User: How does this starting minibinder sit on its target, an acyl carrier protein from Betaproteobacteria?

Target: MATLDRIKDLAAKEFSIDASKLDPAAPLDSLGVDSLSFIEFMFKVEEEFGINVSDEDLKGIKTLGDLERHVAAALAAAGKG

Binder: MTIDEAIEFARGIFFREASIVLRENGAESEEEQEELAASNPALQPIIMDIAIEAFRLGKEALRNQ

The two are predicted to dock like this:
């Protein structure tokens, strides 16, 4: 399963949104995801992919597409890409 | 500590710190605070910074288990 598809499935569960309605280019705040919901989701992302997301990285993640890019880079750095 | 326990720990930090800022800006109830945080562009980066700090502290707590 592609990384973006896994991210969308996780987001659908955490935010109670149909996965088909999750546009990877849409700002997460436009989907009604507030700051608390975002960090709760990010704990689940770290668990799902076995990665570490720094404070600096969090500031750069505004969309699911941003997240997919960070996850892909982190997995590639671990040699799992 | 489990990931869910770390999330609850981070939620506690977030609510404590964010409520101080939001009350200073006139939002007393949780509902008012949610509305102010969502609608005020000047406060949104401040609230996000608090959330990011809560995330960092929750991860530190998880790591220290």

Reply: Binder helices 1 and 3 cover a hydrophobic patch around target L36, I39, F43 and L58. At its rim, binder D4, R11, R56 and K59 form salt bridges with target K44, E40, D55 and E46, respectively. All structures here are modeled, so every binding effect is a prediction.

User: Each step edits the running best. What about A to L at position 54 and F to L at position 55?

Reply: A large predicted loss. On helix 3, F55 lay against target I39, M42, F43, E46 and L58. The variant cannot be placed reliably, so the cause is unclear.

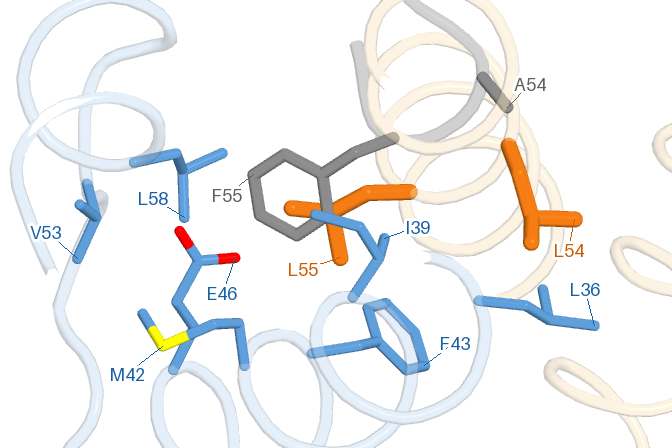
Binder A to L at position 54 and F to L at position 55 (old gray, new orange), near target I39 and F43 (blue). Here and below, any dashes link polar atoms that lie close in one sampled model; the text goes by what most predictions agree on, which may be fewer bonds.

User: I to T at position 3 and F to Y at position 15?

Reply: Predicted binding is about unchanged, so neither is kept. On helix 1, T3 still touches target F43 and E47, adding a hydrogen bond to E47, while Y15 stays on target L36.

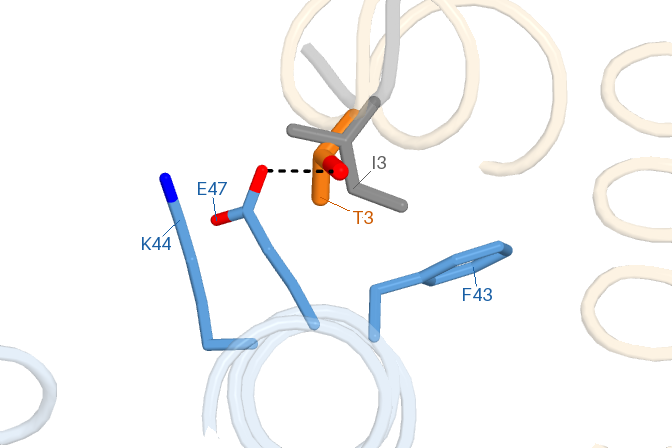
I to T at position 3, near target F43 and E47.

User: F to Y at position 15 with F to H at position 55?

Reply: A predicted tie, and the start stays. H55 hydrogen-bonds to target E46 but leaves M42, perhaps an even trade.

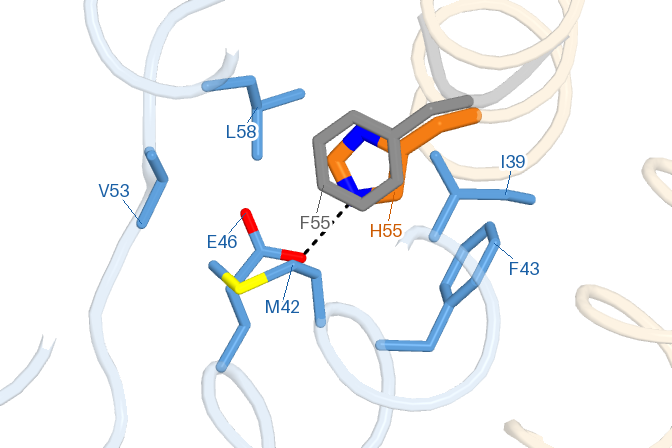
F to H at position 55, near target M42 and E46.

User: F to I at position 14 and I to V at position 52?

Reply: These are predicted to impair binding. I14 still meets target L36, but the shorter V52 no longer reaches target L58, possibly loosening the hydrophobic packing.

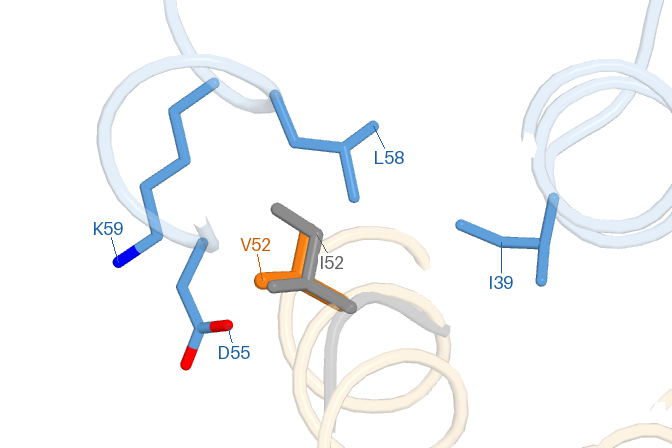
I to V at position 52, near target D55 and L58.

User: F to W at position 55 and R to L at position 56?

Reply: A predicted loss. W55 adds contact with target V53 and a hydrogen bond to E46, but uncharged L56 gives up the salt bridge to target D55.

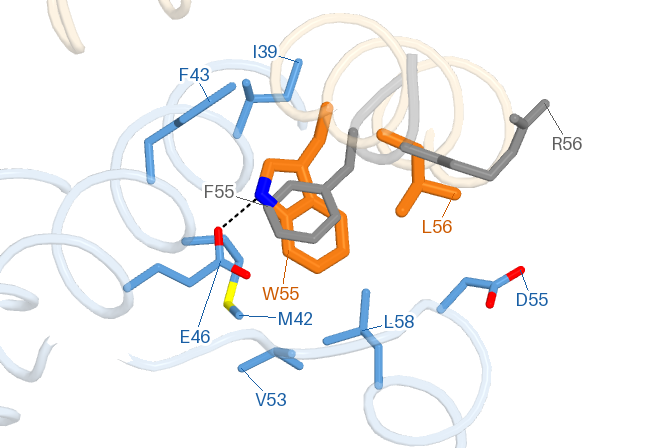
F to W at position 55 and R to L at position 56, near target E46 and D55.

User: A to P at position 6 and K to M at position 59?

Reply: The pair is predicted to impair binding. M59 keeps target F43 but loses lysine's polar links to target E46, N52 and V53, and the binder shifts. Proline may also distort helix 1.

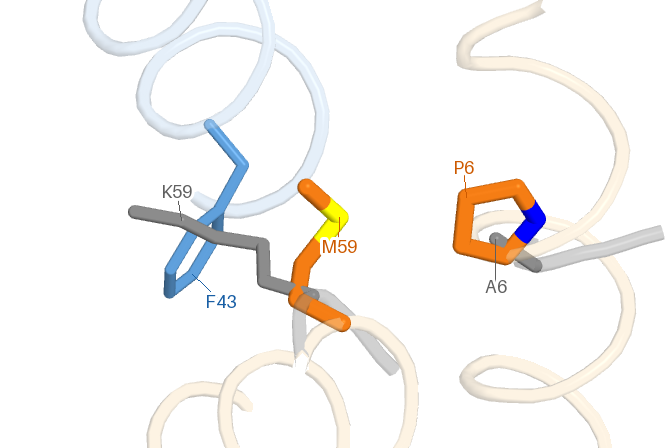
A to P at position 6 and K to M at position 59, near target F43, with the old binder overlaid on the new pose.

User: I to A at position 7, A to G at position 10, F to L at position 55 and K to Y at position 59?

Reply: This step brings a predicted loss. The smaller A7 and G10 both let go of target F43, and Y59 lacks the salt bridge to target E46. The binder moves, with L55 now toward target L36 and E40.

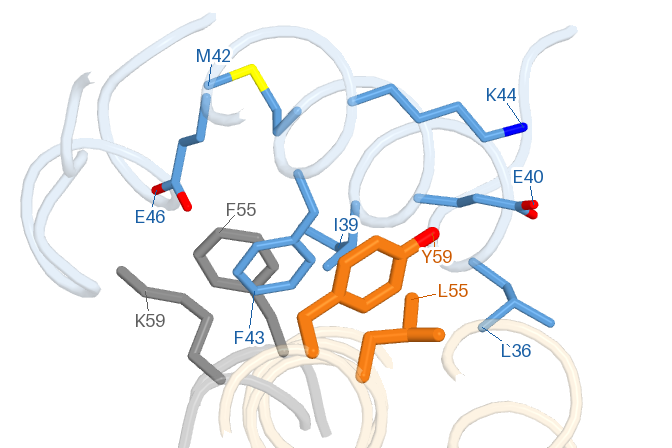
F to L at position 55 and K to Y at position 59, near target L36 and F43.

User: I to F at position 7 and I to N at position 47?

Reply: Together they give a predicted loss. F7 trades target K44 for I39, and binder R11 loses its salt bridge to target E40, perhaps crowded by the ring. Position 47 only grazes target S35 either way.

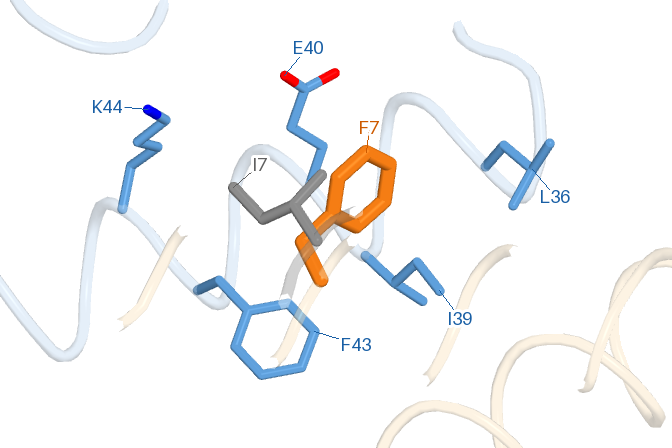
I to F at position 7, near target I39 and E40.

User: D to E at position 4, R to I at position 11, F to Q at position 14 and F to Y at position 15?

Reply: They are predicted to impair binding. Q14 gains a hydrogen bond to target S35, but helix 1 loses its salt bridges to target K44 and E40, which may matter more. Y15 also leaves target L36.

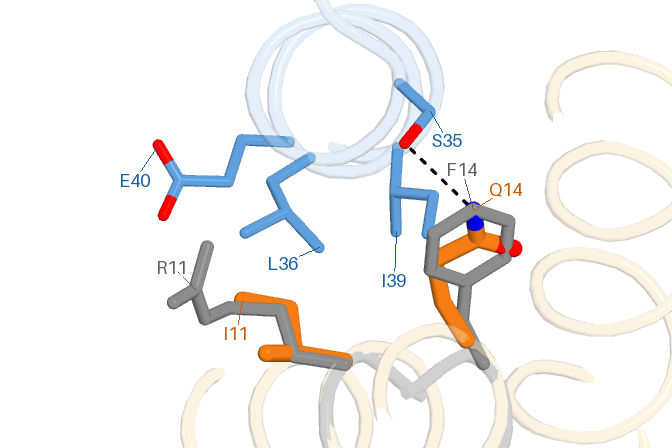
R to I at position 11 and F to Q at position 14, near target S35 and E40.

User: D to P at position 49, A to V at position 51, F to N at position 55 and R to W at position 56?

Reply: The predicted loss is large, with no dependable placement. Helix 3 loses its central aromatic ring and the charge facing target D55 while gaining a proline; any could contribute.

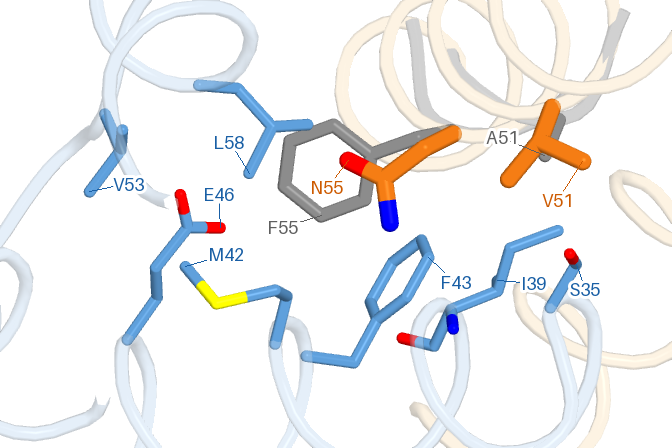
A to V at position 51 and F to N at position 55, near target I39 and F43.

User: A to V at position 6, F to R at position 14, A to N at position 51 and F to W at position 55?

Reply: A large predicted loss, with the new contacts uncertain. Polar R14 and N51 may suit target L36 and I39 poorly.

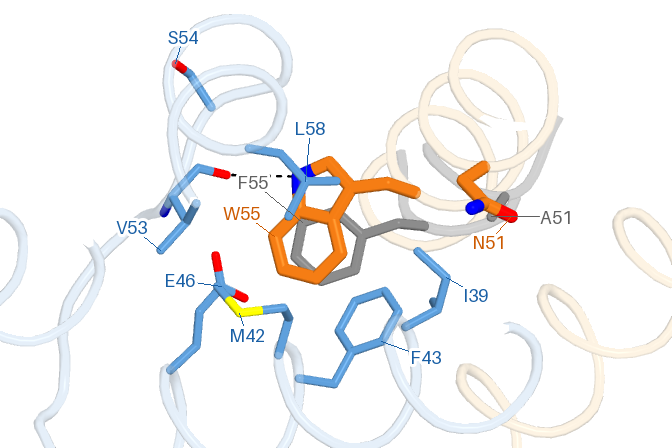
A to N at position 51 and F to W at position 55, near target I39 and F43.

User: A to D at position 6, A to I at position 10, D to V at position 49 and A to I at position 54?

Reply: These are predicted to impair binding severely. No clear arrangement emerges, but the alanines lay near target F43 and I39, where bulk or charge may not fit.

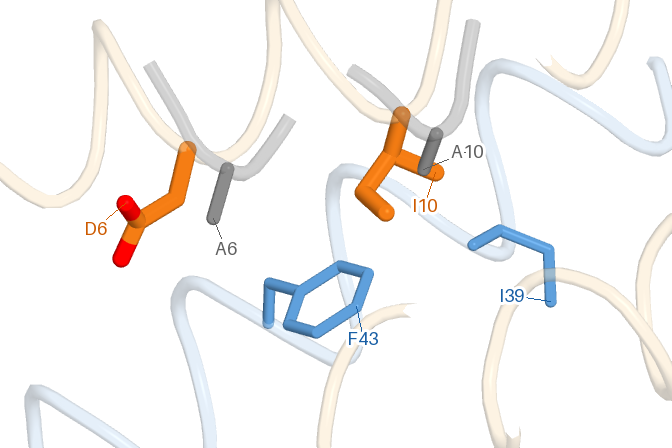
A to D at position 6 and A to I at position 10, near target I39 and F43.

User: I to T at position 3, F to Y at position 9, A to R at position 18 and F to H at position 55?

Reply: A predicted gain, and all four enter the running best. Replacing nonpolar side chains, T3 and H55 hydrogen-bond to target E47 and E46 while staying on F43. Y9 and R18 make no lasting target contact. T3 and H55 each only tied when paired with Y15, so no single edit earns the credit.

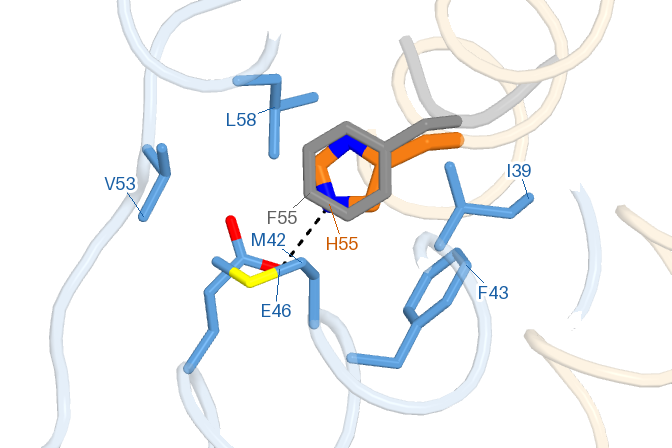
F to H at position 55, near target F43 and E46.

User: A to I at position 51 and R to E at position 63?

Reply: The result is a predicted loss. Binder I51 adds target F38 to its contacts, but binder M48 leaves target S35 and R11 leaves target E40, suggesting the bulk disturbs the fit. Position 63 stays peripheral.

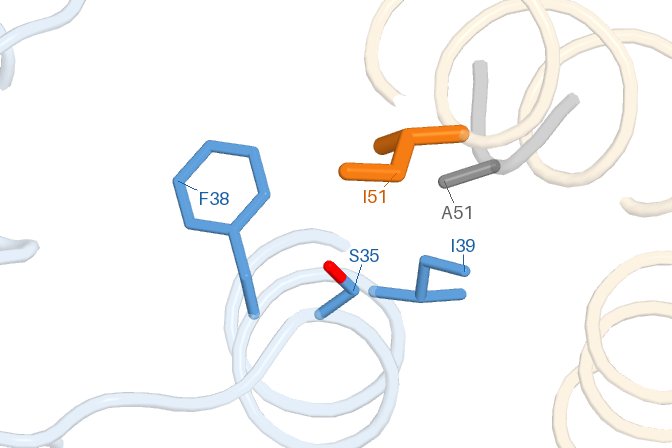
A to I at position 51, near target S35, F38 and I39.

User: D to A at position 4, A to P at position 10, F to L at position 15 and K to I at position 59?

Reply: This step is predicted to impair binding sharply. The salt bridges to target K44 and E46 vanish, L15 misses target L36, and proline may strain helix 1.

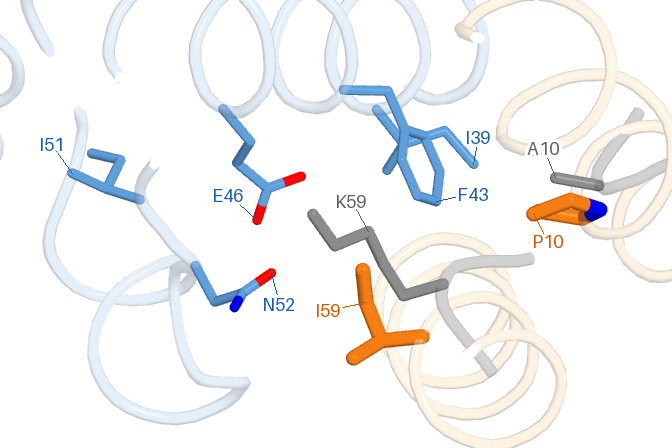
A to P at position 10 and K to I at position 59, near target F43 and E46.

User: I to L at position 52 and A to R at position 54?

Reply: A large predicted loss, with no trustworthy pose to explain it. A54 only brushed target I39, and a long, charged arginine may not fit there.

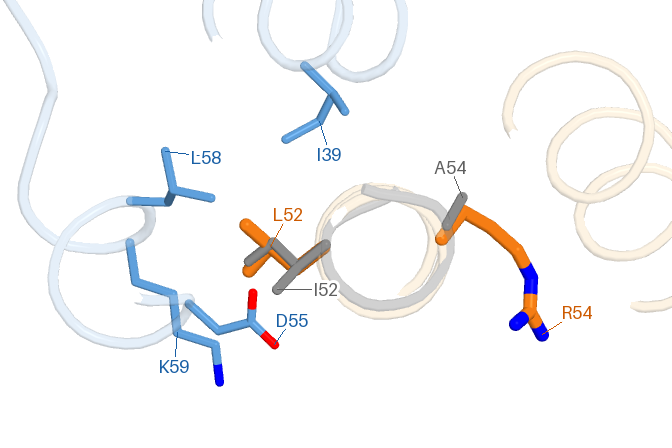
I to L at position 52 and A to R at position 54, near target I39 and L58.

User: F to Y at position 15 and Q to N at position 65?

Reply: These are predicted to improve binding, and both join the running best. Y15 rests on target L36 as phenylalanine did, and terminal N65 has no stable target contact, so the contacts leave the gain unexplained.

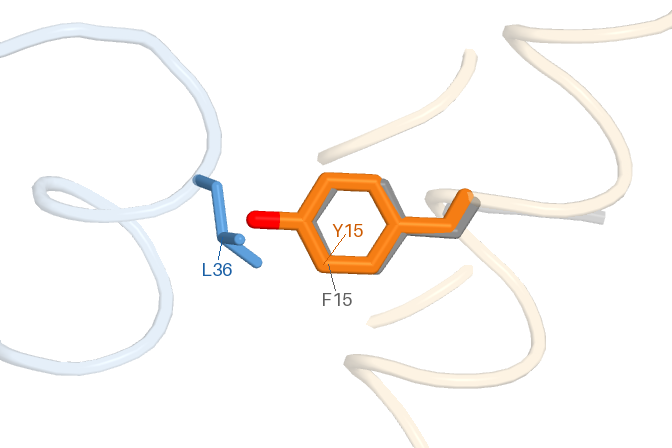
F to Y at position 15, near target L36.

User: A to L at position 10 and H to Q at position 55?

Reply: They bring a large predicted loss. Q55 hydrogen-bonds to the backbone of target I39 but gives up E46 and L58. L10 stays on target F43, where its bulk may push the helix outward; binder D4 loses its salt bridge to target K44.

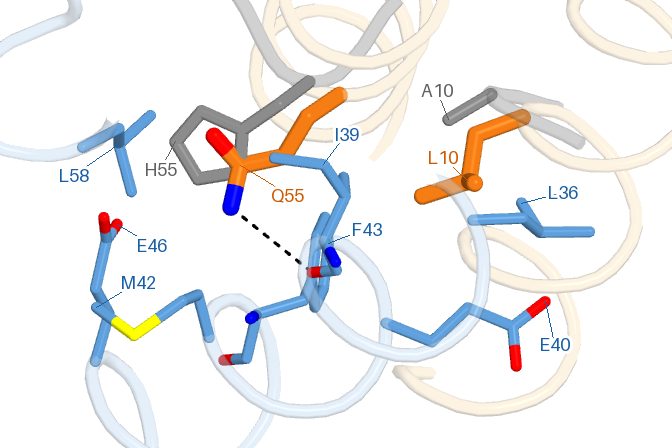
A to L at position 10 and H to Q at position 55, near target I39, F43 and E46.

User: Which design is best overall?

Reply: The one carrying T3, Y9, Y15, R18, H55 and N65, a large predicted gain over the start: MTTDEAIEYARGIFYRERSIVLRENGAESEEEQEELAASNPALQPIIMDIAIEAHRLGKEALRNN

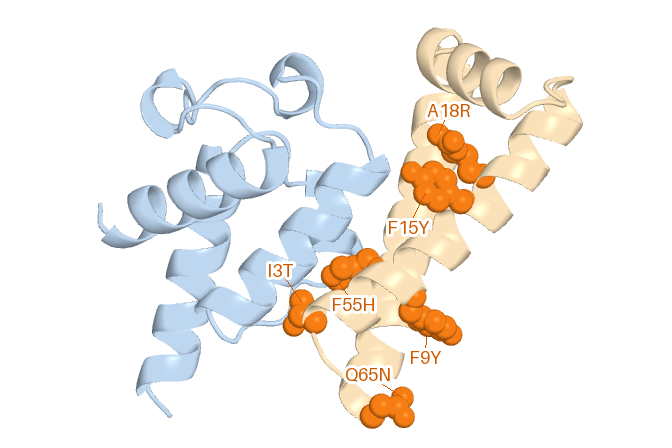
The final complex, with the target pale blue, the binder pale orange and changed side chains as orange spheres.

User: What does this target want from a binder?

Reply: The predictions favor a hydrophobic center: binder I7 on target F43, aromatics at 14 and 15 on target L36, M48 on target F38 and I52 on target L58. Around it they favor polar partners: T3 and H55 hydrogen-bonding to target E47 and E46, and D4, R11 and K59 pairing with target K44, E40 and E46.

Because edits came in groups, single-position lessons are inferences. Still, the predictions favor keeping alanine at binder positions 10, 51 and 54, and avoiding helix prolines, non-aromatic residues at 55 and edits that strip the rim's salt bridges.